# Antibody Fv design against Chlamydiota S-adenosylmethionine decarboxylase proenzyme

Target, S-adenosylmethionine decarboxylase proenzyme from Chlamydiota: MEIENINKKNKEILSYDFFGKHLLANYIDCSFEALIDFKKLEEVIKKGCIAAKATVLDYKSQIFQPNNGFSMIVLLSESHASIHTYPEHKSCFIDFFTCGTTCQPQNFNDILQNFLKPKVIKQKIFLRENQIEEEHFQRK

Starting Fv, with heavy (HC) and light (LC) chains each numbered sequentially: VH: QVQLQQSGPELVRPGVSVKISCKGSGYTFTNYYIHWVKQSHAESLEWIGVIYPGDGDTNYNQKFKDKATMTVDISSSTAYLELARLTSEDSAIYYCARMDIWKDIMDYWGQGTLVTVSS VL: DIVMTQTPKFLLVSAGDKVTITCKASQSVYFDVTWYQQKPGQSPKLLIYYSFVQFAGVPDRFTGSGYGTDFTFTISTVQAEDLAVYFCQQSESSPYTFGGGTKVEIK

Computed backbone of the complex, before any changes:
Amino acid sequence: MEIENINKKNKEILSYDFFGKHLLANYIDCSFEALIDFKKLEEVIKKGCIAAKATVLDYKSQIFQPNNGFSMIVLLSESHASIHTYPEHKSCFIDFFTCGTTCQPQNFNDILQNFLKPKVIKQKIFLRENQIEEEHFQRK
Amino acid sequence: QVQLQQSGPELVRPGVSVKISCKGSGYTFTNYYIHWVKQSHAESLEWIGVIYPGDGDTNYNQKFKDKATMTVDISSSTAYLELARLTSEDSAIYYCARMDIWKDIMDYWGQGTLVTVSS
Amino acid sequence: DIVMTQTPKFLLVSAGDKVTITCKASQSVYFDVTWYQQKPGQSPKLLIYYSFVQFAGVPDRFTGSGYGTDFTFTISTVQAEDLAVYFCQQSESSPYTFGGGTKVEIK
């Protein structure tokens, strides 16, 4: 007579497991020298993930000509982080997505800000769960 | 559950060598660097160096290059610090500490090994 | 070698007081500063890393801040169990170096 309790417990676990926080940030008017310091930027991004209490599993980075844009993707146990830089605009796009409640995405933000020194940050945090707004696109 | 267990106190005469052990348990030994730190007084900590158990690679503080030798034995999950030609200046507490290869932080420390060099 | 100059060397405070300890690096260490607590008879324990990130299980009263050369460690409301020597340490450049320590005693 405990089948209902087991099913209720399992349902509650699935509800918590299907929850994430997605930080999207635009850093504007950054230090040009920091944006092109690719080796240090790569280190800063990895340490930012660790500061956010995420676990780094792997990463890949690439420098793109002619403007020396830098892209990096980090695979986390908790999901992912990424950066795409535009040194010619002194700007970059940042994603930090983590599942669960243990990660601290503001710490990632703080580590990167100290190095990149943006004058303006535009950011949003999206909560991702079973209920999400849909845009329906129809193609004829 | 992570533990670094160090060997017991050493009381030795000047001029001899001593070898201190640090046994890691509760984690995958080869995934972490082992650091050694000397404490001469309550307010004096000095970094001796770091060893990677995976390949035995080392990086020493130049101050200790001719004094200290770091080694590991992977099969026993044990790191060693050997101190040569001991003098009274070598009397101290010696700590091992582990460091995750990604973080550059010493998160767990051994209990310390007191080395006393006395006539 | 990067010199970490830690001040003050000694603090005698009452329970409930705010404690502030500073470290100055002789050159930039970015955010690579760690703060340790060493209680009498114990090994050092990690409190704060990357200048401001609390290690797991560390009470909220322990905080850090700083970037570059100037770093601050704060105990917002000191408690009797906080009697210890506190150390900063940089890990930007080999050899890693420690501050000279701050002994905190409680009246």
């Amino acid at each position: 007579m405990e089948i209902e309790n087991i099913n209720k417990k399992n349902k509650e676990i699935l509800s918590y497991d299907f929850f994430g926080k997605h930080l999207l940030a635009n850093y504007i008017d950054c230090s040009f020298e920091a944006l092109i310091d690719f080796k240090k930027l790569e280190e800063v991004i990895k340490k930012g993930c660790i500061a956010a209490k995420a676990t780094v599993l792997d990463y890949k980075s690439q420098i793109f000509q002619p403007n020396n844009g830098f892209s990096m993707i980090v695979l986390l146990s908790e999901s992912h982080a990424s950066i795409h830089t535009y040194p010619e605009h002194k700007s970059c796009f940042i994603d930090f997505f983590t599942c669960g409640t243990t990660c601290q995405p503001q710490n990632f933000n703080d580590i990167l800000q100290n190095f990149l020194k943006p004058k303006v940050i535009k950011q949003k945090i999206f909560l991702r769960e079973n209920q999400i707004e849909e845009e329906h696109f129809q193609r004829k | 559950q992570v533990q670094l267990q160090q060997s017991g106190p050493e009381l030795v005469r000047p001029g001899v060598s001593v070898k201190i052990s640090c046994k890691g348990s509760g984690y995958t030994f080869t995934n972490y660097y082992i650091h050694w730190v000397k404490q001469s007084h309550a307010e004096s900590l000095e970094w001796i160096g770091v060893i990677y158990p995976g390949d035995g690679d080392t990086n020493y503080n130049q101050k200790f290059k001719d004094k200290a030798t770091m080694t590991v034995d992977i099969s026993s999950s044990t790191a060693y610090l050997e101190l040569a030609r001991l003098t009274s200046e070598d009397s101290a507490i010696y700590y091992c500490a582990r460091m995750d290869i990604w973080k550059d932080i010493m998160d767990y420390w051994g209990q310390g090994t007191l080395v006393t060099v006395s006539s | 070698d990067i010199v970490m100059t830690q001040t003050p060397k000694f603090l005698l405070v009452s329970a409930g007081d705010k404690v502030t300890i500073t470290c100055k690096a002789s050159q930039s260490v970015y955010f690579d500063v760690t703060w340790y607590q060493q209680k009498p008879g114990q090994s050092p324990k990690l409190l704060i890393y990357y200048s401001f990130v609390q290690f797991a299980g560390v009470p909220d009263r322990f905080t850090g801040s700083g970037y570059g050369t100037d770093f601050t460690f704060t105990i917002s409301t000191v408690q009797a169990e906080d009697l210890a020597v506190y150390f900063c340490q940089q890990s930007e450049s080999s050899p890693y170096t420690f501050g000279g320590g701050t002994k905190v005693e409680i009246k």

All structures and binding outcomes here are predictions from a modeled interface, not measurements.

## LC Phe31→Ile

LC Phe31, in CDR-L1, rests against target Val44, Lys47 and Ile111. Replacing it with isoleucine is predicted to weaken binding greatly, and the starting design remains the incumbent. The variant cannot be placed reliably on the target, so its contacts are unknown. A shorter, branched side chain probably cannot cover the surface that the flat ring spans.

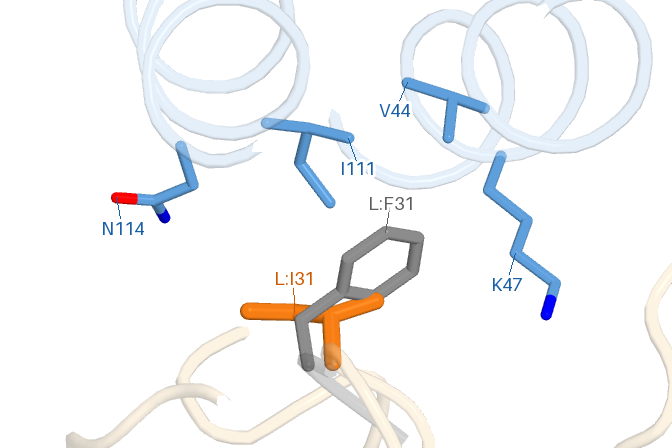
LC Phe31→Ile beside target Val44, Lys47, Ile111 and Asn114, with the old side chain gray, the new one orange and target residues blue. Only one of the repeated predictions is pictured each time, with dashes for its possible hydrogen bonds; the text goes by what most predictions agree on, which may be fewer bonds.

## LC Tyr30→Asp/Asp32→Tyr/Glu92→Tyr

LC Tyr30 lies against target Lys40. LC Asp32 and Glu92 form salt bridges with target Lys47 and Lys40, respectively, although both sit near the like-charged target Glu43. The variant scores far below the incumbent and is dropped. No dependable binding geometry emerges. Losing both salt bridges is a plausible cause, but the changes cannot be judged separately.

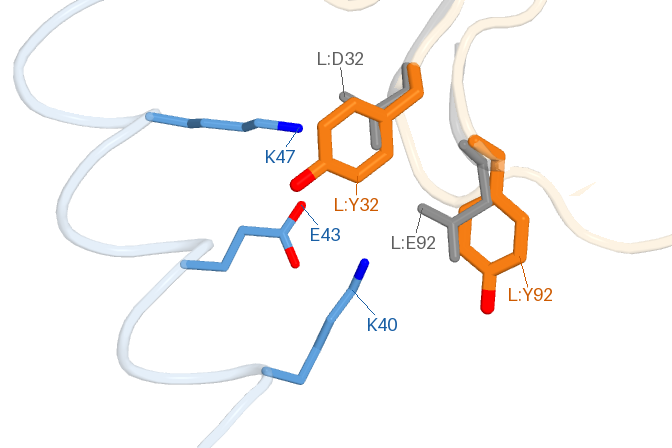
LC Asp32→Tyr/Glu92→Tyr, overlaid on the earlier design's pose, with target Lys40, Glu43 and Lys47.

## HC Ile101→Lys/Trp102→Tyr and LC Asp32→Glu

In CDR-H3, HC Ile101 has no steady target contact, while HC Trp102 leans on target Val56. LC Asp32 pairs with target Lys47. Together the changes are expected to enhance affinity, and the variant becomes the incumbent.

LC Glu32 keeps the salt bridge and now also packs against target Lys47, still near target Glu43. HC Tyr102 only grazes target Lys47, Ile50 and Val56, and HC Lys101 finds no steady partner. Elsewhere, LC Tyr67 gains a hydrogen bond to the backbone of target Asn114. Glutamate's extra methylene may improve the fit to the lysine, though its share of the gain is not isolated.

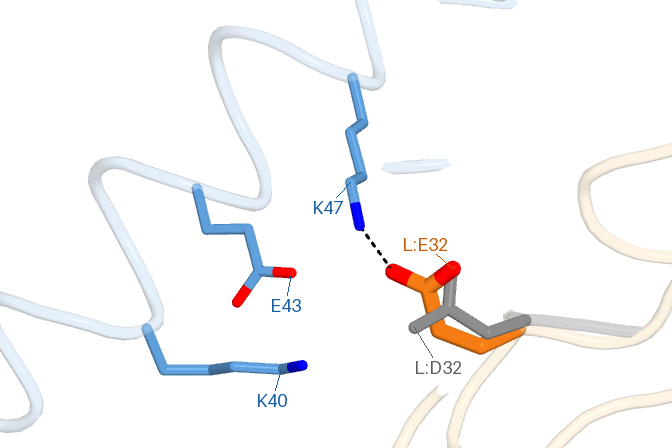
LC Asp32→Glu with target Lys40, Glu43 and Lys47.

## HC Tyr102→Trp and LC Glu32→Arg/Val53→Leu

HC Tyr102 lightly touches target Lys47, Ile50 and Val56, LC Glu32 bridges to target Lys47, and LC Val53 in CDR-L2 meets target Ala51. This combination is predicted to be very harmful and is not kept. Modeling yields no trustworthy complex. The charge reversal is the likeliest cause, since arginine would repel the lysine that glutamate attracts, but the other changes may contribute.

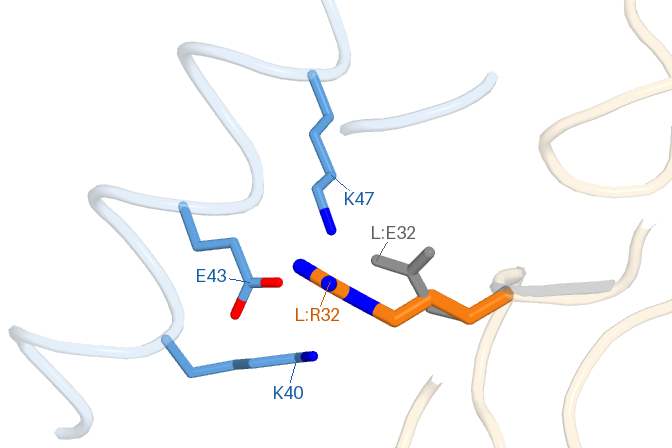
LC Glu32→Arg, overlaid on the earlier design's pose, with target Lys40, Glu43 and Lys47.

## HC Asn31→Lys/Asp100→Glu and LC Tyr49→Phe

Neither HC Asn31 in CDR-H1 nor HC Asp100 in CDR-H3 contacts the target consistently. In the incumbent, framework residue LC Tyr49 just brushes target Ile50 and Lys53. The variant scores above the incumbent and replaces it. LC Phe49 makes the same faint contacts without the hydroxyl, and both new HC residues remain unengaged. The contacts do not explain the gain.

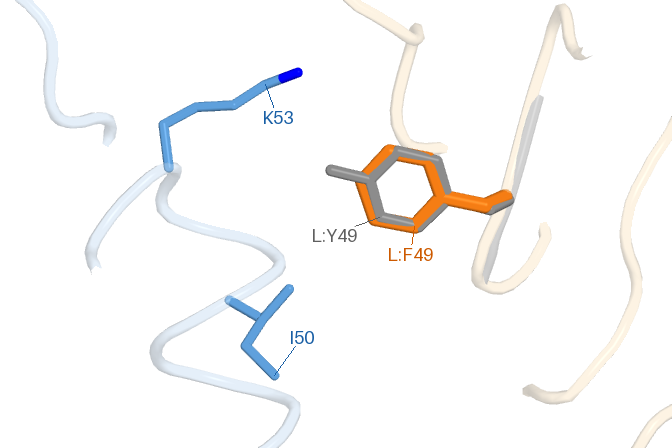
LC Tyr49→Phe with target Ile50 and Lys53.

## HC Lys103→Met and LC Tyr50→Ser/Phe55→Glu

HC Lys103, in CDR-H3, rests on target Ile50. In CDR-L2, LC Tyr50 covers target Lys47, Ile50 and Ala51, while LC Phe55 skims target Lys53. These changes are expected to reduce affinity sharply, so the incumbent stands. The variant's position on the target is uncertain. Serine could leave a gap where the tyrosine ring meets the helix, although this variant does not test that alone.

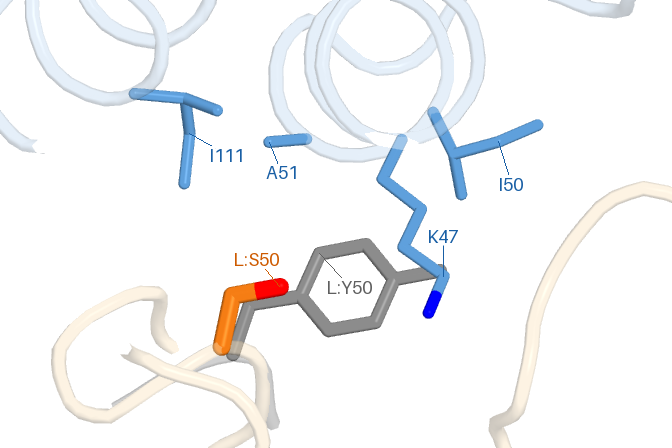
LC Tyr50→Ser with target Lys47, Ile50, Ala51 and Ile111.

## LC Tyr50→Arg

Here the only change is to LC Tyr50, the ring over target Lys47, Ile50 and Ala51. Arginine is predicted to weaken binding severely and is rejected. Again there is no reliable bound structure. A positive charge near target Lys47 may hurt, but loss of aromatic packing would account for both this variant and the one containing serine.

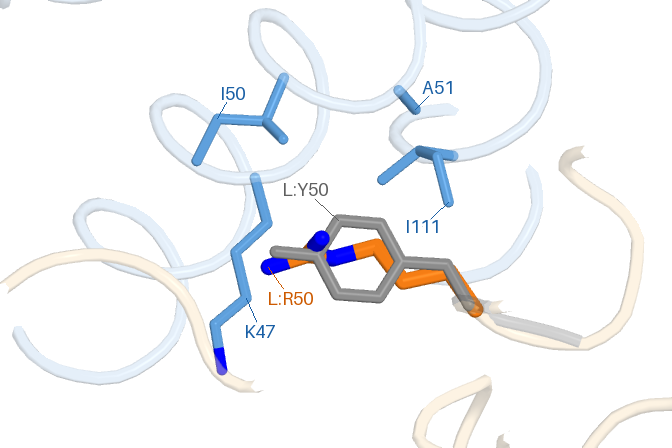
LC Tyr50→Arg, overlaid on the earlier design's pose, with target Lys47, Ile50, Ala51 and Ile111.

## HC Asp104→Ser

HC Asp104, in CDR-H3, packs against target Lys47 and forms a salt bridge with it, close to target Glu43. The variant scores below the incumbent and is set aside. Serine still hydrogen-bonds to the lysine, but the charge pairing is gone. That pairing appears to be worth more than any relief from repulsion by target Glu43.

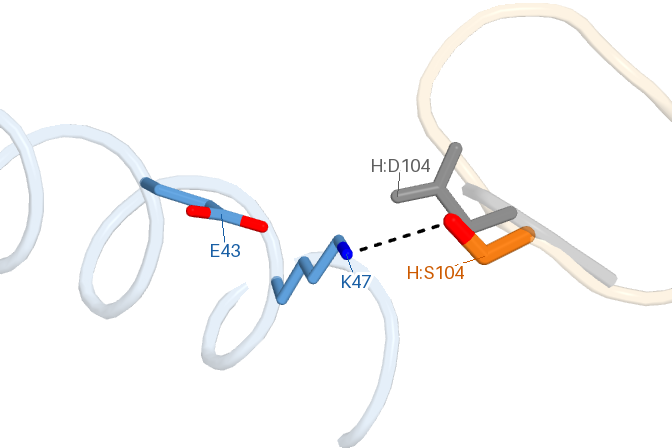
HC Asp104→Ser with target Glu43 and Lys47.

## HC Asp104→Asn and LC Tyr30→Leu/Phe31→Tyr

HC Asp104 pairs with target Lys47, LC Tyr30 now contacts target Lys40 and Phe115, and LC Phe31 sits on target Val44, Lys47 and Ile111. The set is predicted to be strongly harmful, leaving the incumbent in place. No convincing docked arrangement results. Neutralizing the aspartate probably costs something, as it does with serine. Removing one ring and adding a hydroxyl to another at a largely nonpolar patch may add to the loss.

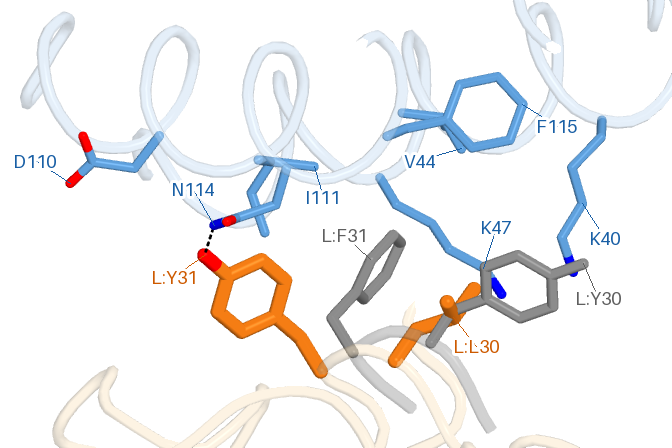
LC Tyr30→Leu/Phe31→Tyr with target residues including Lys40, Val44, Lys47, Ile111 and Phe115.

## HC Asp55→Asn

HC Asp55 lies in CDR-H2 and has no lasting target contact. The change is predicted to be harmless but brings no gain, and it is not carried forward. Asparagine is equally unengaged, which suggests that this charge matters little to the interface.

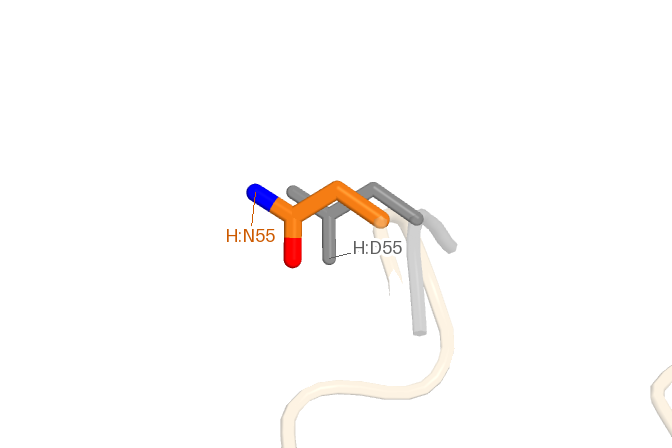
HC Asp55→Asn, with no target residue close enough to draw.

## LC Ser94→Lys

LC Ser94, in CDR-L3, has no steady partner on the target. The variant scores about level with the incumbent, which stays. Lysine also makes no consistent contact, so its added charge is probably too remote to matter.

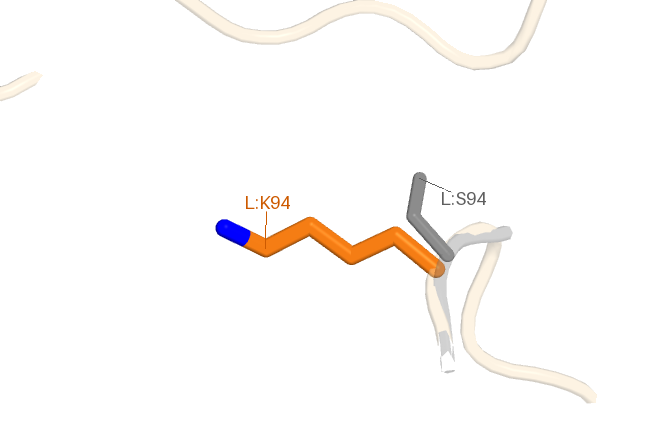
LC Ser94→Lys, with no target residue near enough to show.

## HC Lys103→Ser

HC Lys103 lies against target Ile50. Serine is predicted to strengthen binding, and this variant becomes the incumbent. It preserves that contact, while LC Tyr50 gains packing against target Ile111. Removing a long, positive side chain near a lysine-rich surface may ease repulsion or let the neighboring loops settle closer.

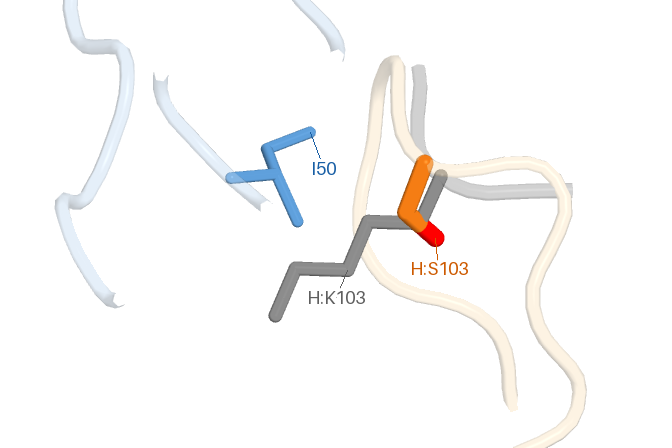
HC Lys103→Ser with target Ile50.

## HC Ile105→Asp and LC Phe52→Met/Glu92→Leu

HC Ile105 in CDR-H3 grazes target Ile50, LC Phe52 in CDR-L2 rests on target Asp110 and Ile111, and LC Glu92 in CDR-L3 bridges to target Lys40. The variant scores far below the incumbent and is discarded. Its contacts cannot be modeled with confidence. A charge beside a nonpolar residue, a lost ring and a lost salt bridge are all possible causes.

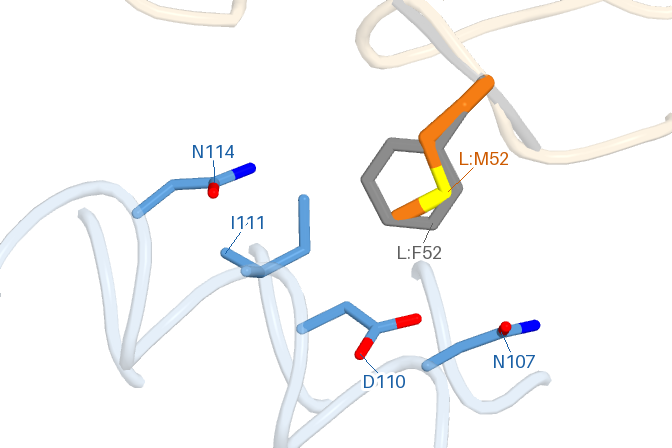
LC Phe52→Met with target Asn107, Asp110, Ile111 and Asn114.

## LC Phe55→Asn

LC Phe55 makes only glancing contact with target Lys53. Asparagine is expected to leave affinity about unchanged, so the incumbent is retained. It touches the lysine just as lightly, suggesting that this peripheral position does not need a ring.

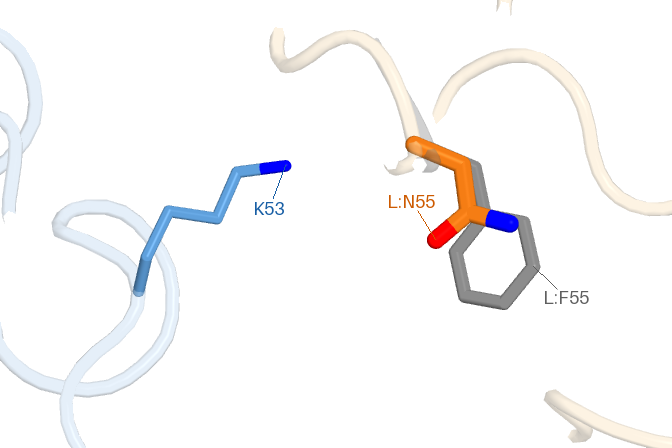
LC Phe55→Asn with target Lys53.

## HC Asn31→Lys/Asp100→Glu/Ile101→Lys/Trp102→Tyr/Lys103→Ser and LC Asp32→Glu/Tyr49→Phe

These accumulated changes give the best design overall, which scores far above the start and has a confidently modeled interface.

Its sequence is: VH: QVQLQQSGPELVRPGVSVKISCKGSGYTFTKYYIHWVKQSHAESLEWIGVIYPGDGDTNYNQKFKDKATMTVDISSSTAYLELARLTSEDSAIYYCARMEKYSDIMDYWGQGTLVTVSS VL: DIVMTQTPKFLLVSAGDKVTITCKASQSVYFEVTWYQQKPGQSPKLLIFYSFVQFAGVPDRFTGSGYGTDFTFTISTVQAEDLAVYFCQQSESSPYTFGGGTKVEIK

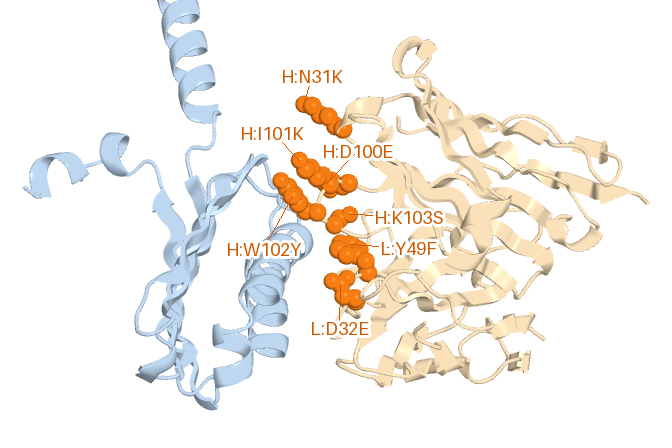
The whole final complex, with the target pale blue, the binder pale orange and side chains that differ from the start as orange spheres.

## What the predictions favor

The predictions favor acidic side chains facing the target's lysines: HC Asp104 and LC Glu32 at target Lys47, and LC Glu92 at target Lys40. Only HC Asp104 is tested alone.

They also favor aromatic rings across the helical surface formed by target Val44, Lys47, Ile50, Ala51 and Ile111. The evidence is clearest for LC Phe31 and Tyr50. LC Tyr30 and Phe52 extend the packing to target Phe115 and Asp110, but are changed only in combinations. At HC position 103, small, neutral serine is preferred to lysine.

Around this core in the final model, HC Tyr102 lies against target Lys46, Val56 and Tyr59, and LC Val53 meets target Ala51. Hydrogen bonds involving backbone atoms link LC Gln54 to target Lys53 and LC Tyr67 to target Asn114. HC position 55 and LC positions 55 and 94 tolerate the changes tried.

The changes to avoid, by these predictions, are those that strip the central rings, neutralize the bridging acids or put positive charge next to target Lys47.